Redesigning a helical minibinder against HapK

The surface that the binder covered on HapK, a bacterial REDY-like protein, was made mostly of a helix and the loops beyond it. Methionines and a phenylalanine formed a nonpolar patch, with charged and polar residues around its edge. The binder, 84 residues long, faced it with its first two helices.

Target sequence: MPKFKMLVLSNAVDARDEEFNRWYDEVHLRDVFRVPGVTGAERYRMRSGKGWKYLAIYELECDDPAAVERELMARAGTDAMQMTDAFDMQSFYMGSAELITPFRAA

Starting binder sequence: VDEKEEALQILLFLMRMLILIVKKIKKNGKKSKKSKKLIKKLVKAIMKQYKKYKKASGDDEVDFDADDPEFQKIIKLMKKLLNN

The two are predicted to dock like this:
């Protein structure tokens, strides 16, 4: 099964970061993990860079990451994946990447 | 085929978010400049995504089968704005 990463860069609306992070950690990650093909998840606060304050990295094991993204989008905003209006819809990025070179310390 | 389905799922997601925001404003009884700006930006994103979905569907008239009657209201408004 091919391995991909799905990256979500996001911001909270109007400095509603506490509400945004509680929803993300307590509700959203579990709902995303239920999407078939998602096998891991980590969240980060950006320490550098431009335009986004938060990063989620999902491990995907699937034949087609576009199908995982479509399923996620089909669930988002439904009872299966409730959203918060603290999530900035204007600035988020979602994309996936294929592992091409594994490189680890010996 | 995949392009049509992808465009549809993004459209439905944006429409669900608009409904969520409108319902929260009604529940709270508050309407602010920030809320109006958020709604305007979201409506604009929905109109752009509707055009993508319509383009991906080809020349066929798109029979948008939405279960939520609020989706139908949004689609009717967008058709009026885009066709006029």
């Amino acid at each position: 099964m091919p391995k991909f990463k799905m990256l979500v860069l996001s911001n909270a609306v109007d400095a509603r970061d506490e509400e945004f992070n509680r929803w993300y950690d307590e509700v959203h990650l579990r709902d995303v993990f239920r999407v078939p093909g998602v096998t891991g998840a980590e969240r980060y606060r950006m320490r550098s860079g431009k335009g986004w304050k938060y990063l989620a990295i999902y491990e995907l094991e699937c034949d087609d990451p576009a199908a995982v993204e479509r399923e996620l989008m089909a669930r988002a905003g439904t009872d299966a994946m409730q959203m918060t209006d603290a999530f900035d819809m204007q600035s988020f990025y979602m994309g996936s990447a294929e592992l091409i070179t594994p490189f680890r310390a010996a | 085929v995949d392009e049509k389905e992808e465009a549809l799922q993004i459209l439905l997601f944006l429409m669900r978010m608009l409904i969520l925001i409108v319902k929260k404003i009604k529940k709270n009884g508050k309407k602010s400049k920030k809320s109006k700006k958020l709604i305007k930006k979201l409506v604009k994103a929905i109109m752009k995504q509707y055009k993508k979905y319509k383009k991906a569907s080809g020349d066929d008239e798109v029979d948008f089968d939405a279960d939520d009657p609020e989706f139908q209201k949004i689609i009717k408004l967008m058709k009026k704005l885009l066709n006029n």

All structures and effects described here were computed, and none was confirmed by experiment. Each design was made from, and compared with, the best sequence so far, called the template. Substitutions always refer to the binder.

The first design combined Q9K and F13P in helix 1 with K41L in helix 2, and gave a large predicted loss. It could not be placed reliably on the target. In the starting complex, binder Phe13 lay against target Met73, Ala76, Met83, Met89 and Phe92, while binder Gln9 and Lys41 touched target Ala74 and Gln90, respectively. Proline removes the aromatic ring and disrupts helices, making it a likely culprit, though the other substitutions may have contributed.

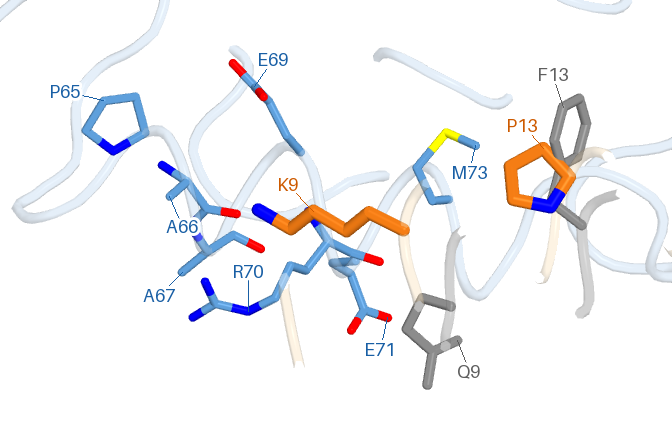
F13P and Q9K laid onto the earlier pose near target Glu69, Arg70 and Met73, with old side chains gray, new ones orange and target residues blue. Each close-up shows one of several predicted models, with close polar atoms joined by dashes; the text follows the consensus of the predictions, so the two can differ.

I21Y, in helix 1, outperformed the starting design in silico. Isoleucine had only grazed target Asp85, whereas the larger tyrosine rested against it. The binder also shifted, gaining a salt bridge from its Lys37 to target Asp14 and giving up contacts with target Ala74 and Thr78. The benefit may therefore have come from the new pose as much as from the ring itself. This design became the template.

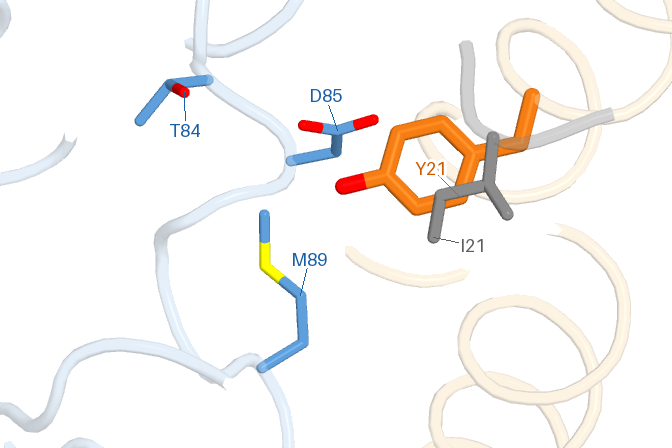
I21Y beside target Thr84, Asp85 and Met89.

Pairing E5L with M17Y, both in helix 1, was predicted to be strongly deleterious. No dependable pose emerged. Binder Glu5 had formed a salt bridge with target Arg70, which leucine cannot do, and binder Met17 had nestled against target Met83 and Met89, where a rigid tyrosine may have fitted poorly. Either change could have been responsible.

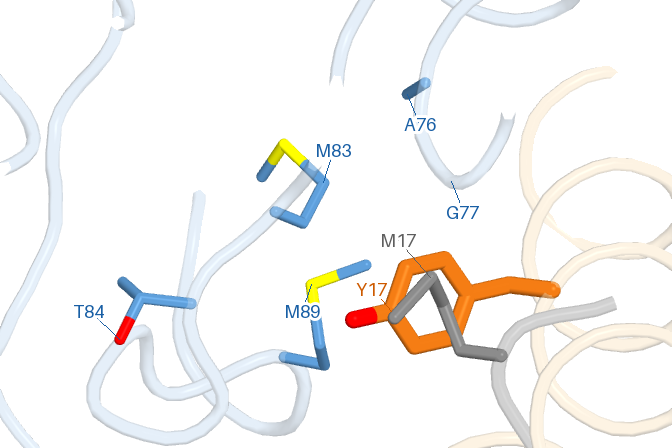
M17Y near target Gly77, Met83 and Met89.

E6D in helix 1 with K44R in helix 2 was predicted to be neutral. Binder Glu6 had sat near the like-charged target Glu69, while the shorter aspartate paired with target Arg70. Binder Arg44 lost the lysine's faint contact with target Gln90. The pose moved again and the bridge from binder Lys37 to target Asp14 disappeared, so gains and losses may have cancelled. Neither substitution was kept.

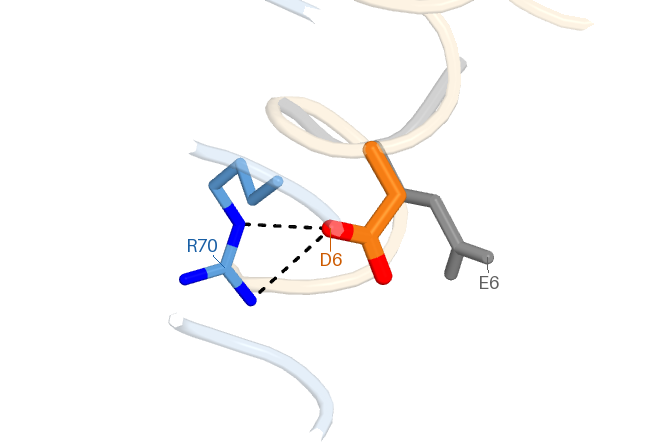
E6D near target Arg70, with the old binder laid onto the new pose.

A design carrying F13V, R16Q and A45G underperformed badly in silico. Its position on the target was uncertain. Valine offered far less surface than binder Phe13, and glutamine replaced binder Arg16, which had hydrogen-bonded to the backbone of target Met73 and Ala76. In helix 2, glycine removed the methyl group that had touched target Gln90 and probably loosened the helix. These effects could not be separated.

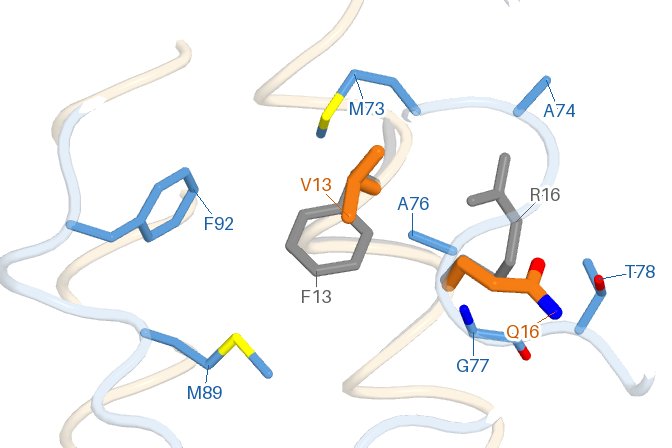
F13V and R16Q laid onto the earlier pose, near target Met73, Ala76, Met89 and Phe92.

E5I together with K41M produced a large predicted loss. Again there was no reliable complex to inspect. In the template, binder Glu5 paired with target Arg70, and binder Lys41 paired with target Asp14 while touching Gln90. Both replacements were uncharged, which suggested that at least one of these salt bridges mattered.

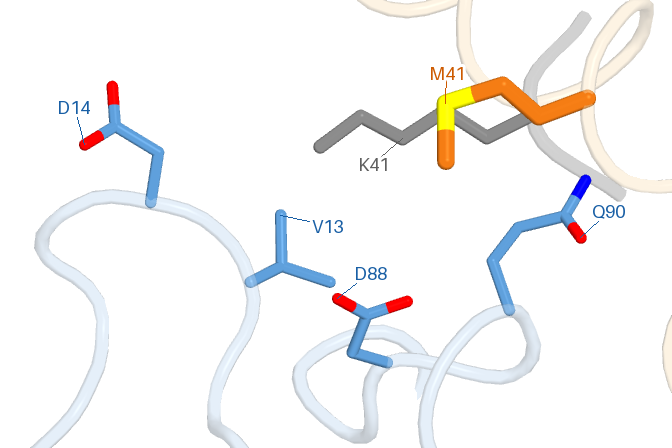
K41M near target Val13, Asp14 and Gln90.

L20K with K41R brought a predicted gain. Binder Arg41 preserved the salt bridge to target Asp14 and leaned on target Val13 instead of Gln90. Arginine keeps the positive charge and adds a broad, flat group suited to packing. In helix 1, binder Lys20 only skimmed target Gly77, Thr78 and Gln82, where leucine had pressed on Gly77. Binder Met17 and Ala45 also picked up contacts, with target Gly77 and Met89 respectively. Neither substitution could be credited alone, and both entered the template.

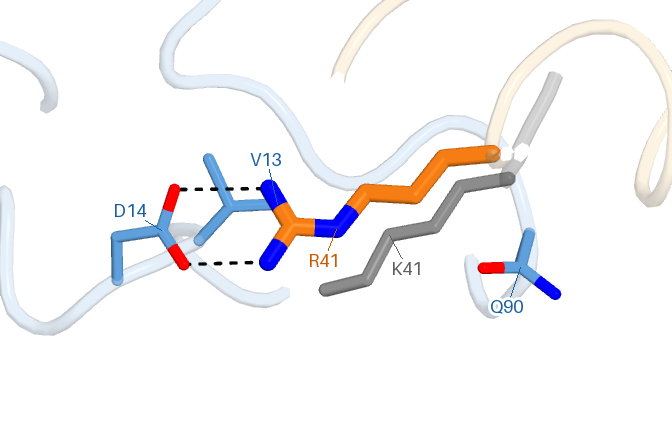
K41R with target Val13, Asp14 and Gln90.

The combination of E5Y and K20S underperformed the template in silico. Neither new side chain held a lasting contact. Tyrosine gave up the glutamate's salt bridge and packing with target Arg70, and serine was apparently too short to reach the target loop around Gly77. The packing recently gained by binder Met17, Arg41 and Ala45 vanished too.

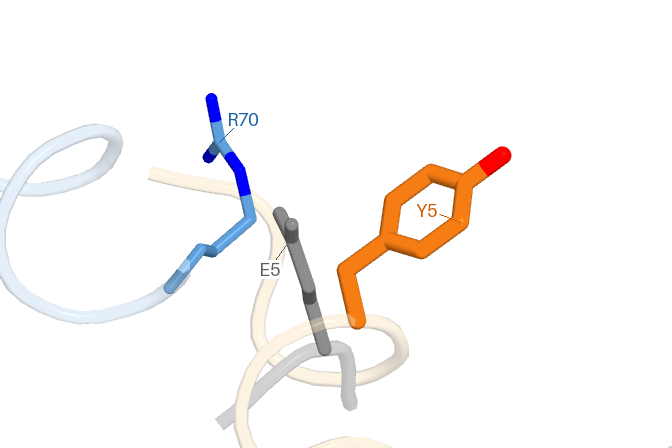
E5Y near target Arg70.

L14F plus R41Q was predicted to be highly deleterious. In helix 1, binder Phe14 kept the leucine's contact with target Met89 and added target Phe92. Binder Gln41 made a backbone hydrogen bond with target Gln90 but lost both target Val13 and the salt bridge to Asp14. Every design with an uncharged residue at position 41 had fared badly, pointing to the charge, although each had carried other substitutions.

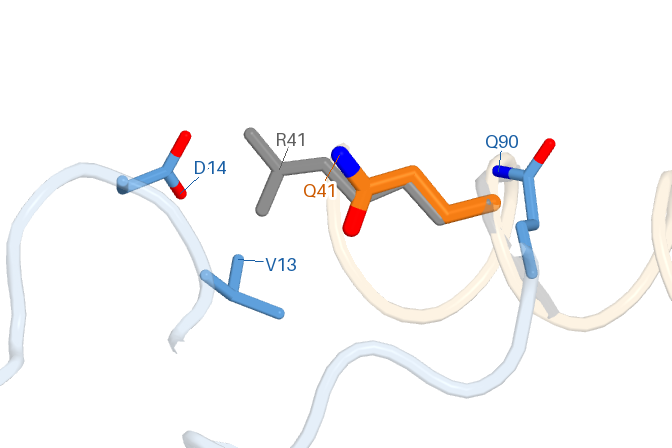
R41Q near target Val13, Asp14 and Gln90.

M17E on its own caused a large predicted loss. The glutamate still lay against target Met83 and Met89, though no longer against Gly77. Much of the contact thus remained while its chemistry changed. A carboxylate pressed against methionines sheds water without gaining a charged partner, which probably explained the penalty.

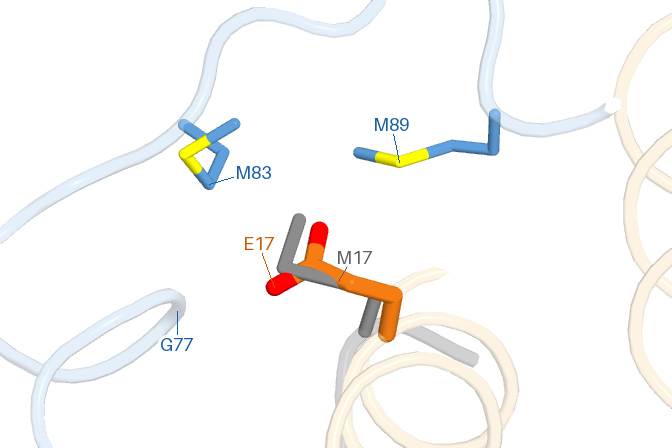
M17E against target Gly77, Met83 and Met89.

F13A, also made alone, was predicted to be deleterious. Of the patch that binder Phe13 had covered, alanine reached only target Ala76. Binder Met17 lost touch with target Gly77 and Met89, and the bridge from binder Glu5 to target Arg70 broke. New contacts, including a bridge from binder Lys20 to target Asp79, did not compensate. The ring seemed both to fill the patch and to seat the rest of helix 1.

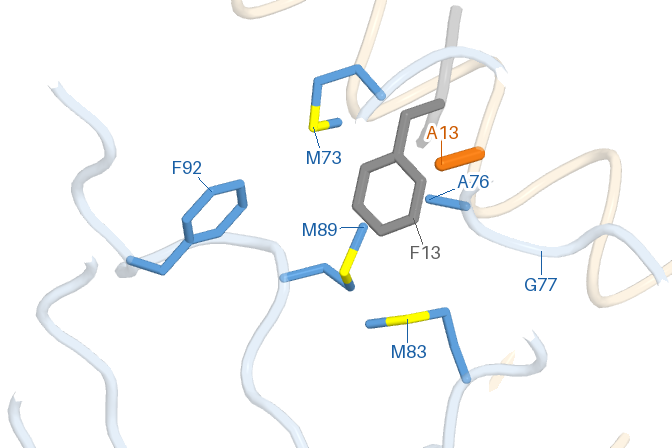
F13A facing target Met73, Ala76, Met83, Met89 and Phe92.

K34R and L38N, a turn apart in helix 2, together outperformed the template in silico. Binder Lys34 had sat near the like-charged target Arg16. Arginine remained near it but also formed salt bridges with target Glu19 and Asp85. Binder Asn38 kept the leucine's packing on target Asp85 and added a hydrogen bond to it. Polar partners plausibly suited these acids well enough to outweigh the loss of the bridge from binder Lys37 to target Asp14. The pair was carried forward.

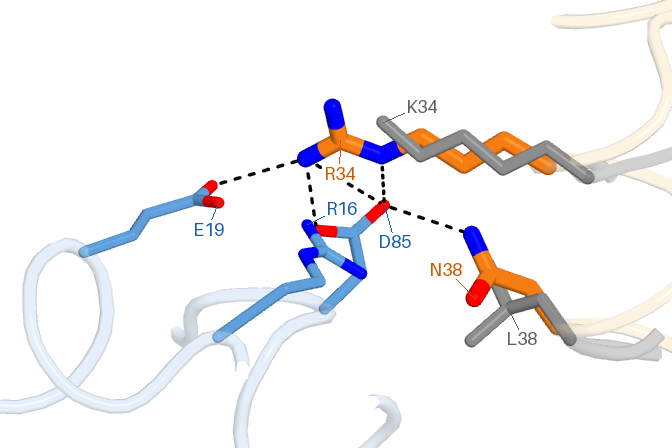
K34R and L38N with target Arg16, Glu19 and Asp85.

E5M with R34S led to a predicted loss. Neither replacement engaged the target consistently, so the salt bridges from binder Glu5 to target Arg70 and from binder Arg34 to target Glu19 and Asp85 were all forfeited. Serine did remove the like-charge encounter with target Arg16, but that relief was evidently too small.

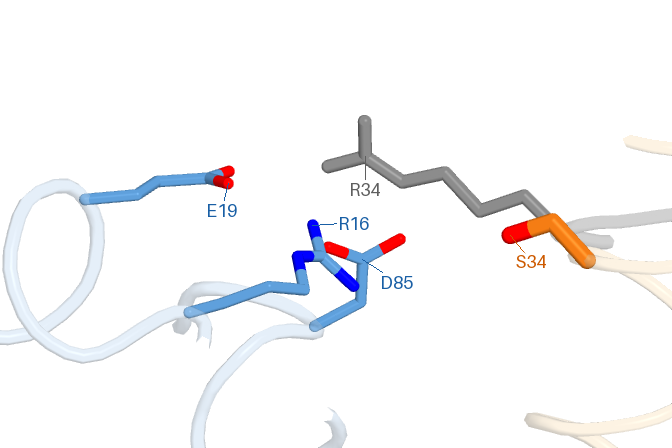
R34S near target Arg16, Glu19 and Asp85.

E6Q with R16Y made no appreciable difference in silico. Binder Gln6 hydrogen-bonded to the backbone of target Met94, which glutamate had hardly reached. Binder Tyr16 exchanged the arginine's hydrogen bonds to the target backbone for packing on target Gly77 and Thr78, while binder Met17 slipped off target Met83 and Met89. Arginine thus appeared replaceable at position 16, at least in this pairing. The template stayed as it was.

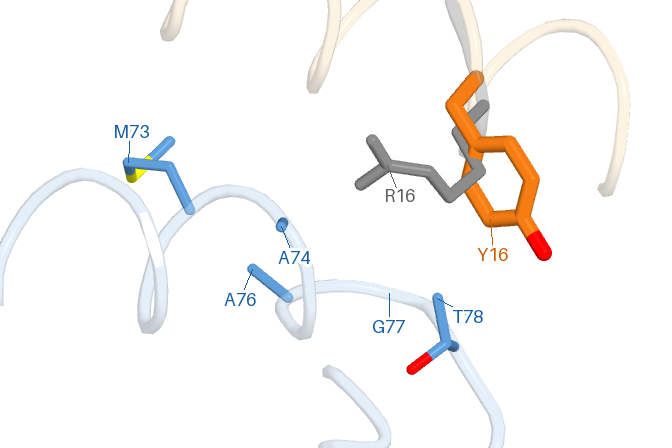
R16Y beside target Met73, Ala76, Gly77 and Thr78.

The single substitution F13L underperformed in silico. Leucine retained target Ala76 and Met89 but missed Met73, Met83 and Phe92, and binder Leu42 also lost target Met89. Being hydrophobic was apparently not enough here, since spanning the patch seemed to require the breadth of the ring.

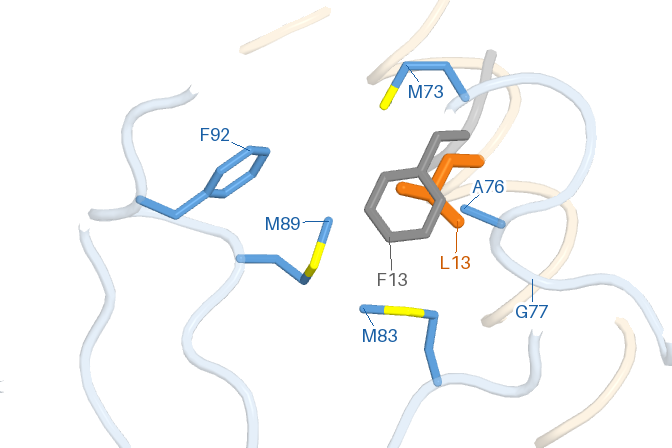
F13L facing target Met73, Ala76, Met83, Met89 and Phe92.

E6M, Q9L and M17L, all in helix 1, were jointly predicted to be beneficial. Binder Met6 lay against target Glu69, replacing an acid that had only brushed target Met94. Binder Leu9 kept the glutamine's contact with target Met73 and extended it to Arg70. Binder Leu17 let go of target Gly77 but stayed on Met83 and Met89, preserving nonpolar cover there. Elsewhere, binder Val1 engaged target Glu69 and Arg70, and binder Lys37 regained its bridge to target Asp14. More hydrophobic packing along the target helix was a plausible cause, although no substitution was tested separately. All three joined the template.

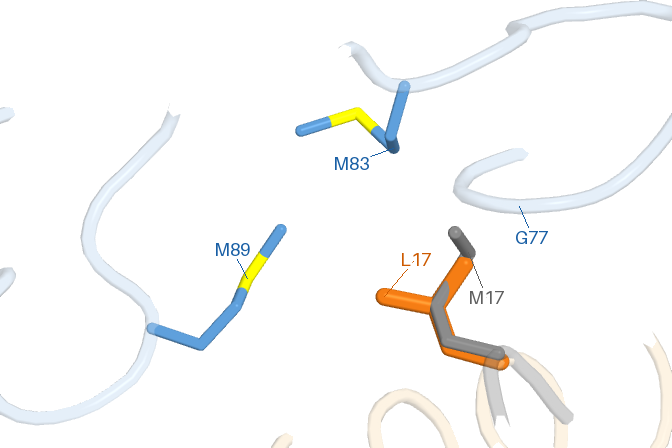
M17L with target Gly77, Met83 and Met89.

S32T in a loop, with L82K in helix 3, was predicted to be neutral. Neither position made sustained contact with the target before or after the change, which probably explained the indifference. These substitutions were dropped.

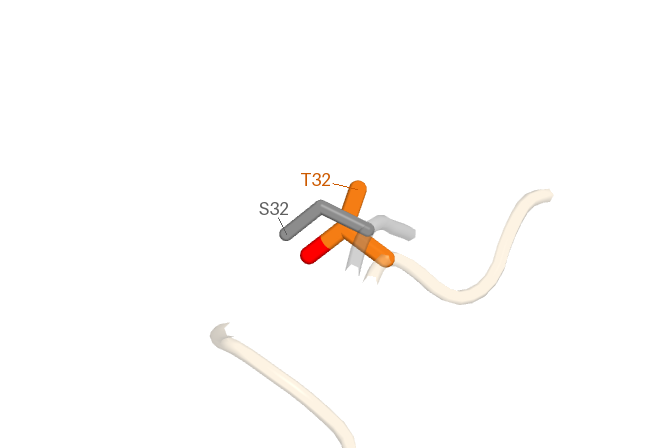
S32T, with no target residue close enough to be drawn.

The best design overall carried E6M, Q9L, M17L, L20K, I21Y, K34R, L38N and K41R. It showed a large predicted gain over the start, and its interface was modelled with confidence.

Final binder sequence: VDEKEMALLILLFLMRLLIKYVKKIKKNGKKSKRSKKNIKRLVKAIMKQYKKYKKASGDDEVDFDADDPEFQKIIKLMKKLLNN

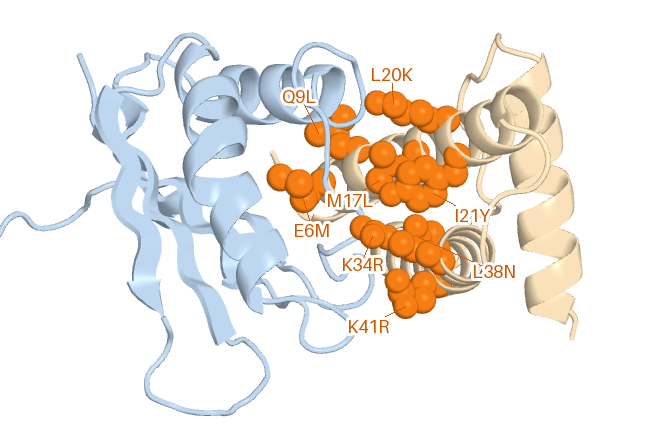
The whole final complex, with the target pale blue, the binder pale orange and the side chains that differ from the start as orange spheres.

The predictions favored a hydrophobic center on helix 1. Binder Phe13 spanned target Met73, Ala76, Met83, Met89 and Phe92, and neither alanine nor leucine matched it. Position 17 suited methionine or leucine against target Met83 and Met89, while nonpolar residues at 6 and 9 extended the cover along the target helix. Tyrosine at 21 helped when introduced, though it was not among the final contacts.

Around that center, the predictions favored complementary polar groups: binder Glu5 for target Arg70, binder Arg34 and Asn38 for target Asp85, with Arg34 also reaching Glu19, and binder Lys37 and Arg41 for target Asp14. Binder Arg16 and Lys20 hydrogen-bonded to the target backbone between Met73 and Gly77. The evidence for these edge positions came from combined substitutions or contacts alone, and was less direct. The changes to avoid were a smaller side chain at 13, an acid at 17 and, more tentatively, loss of the charge at 5, 34 or 41.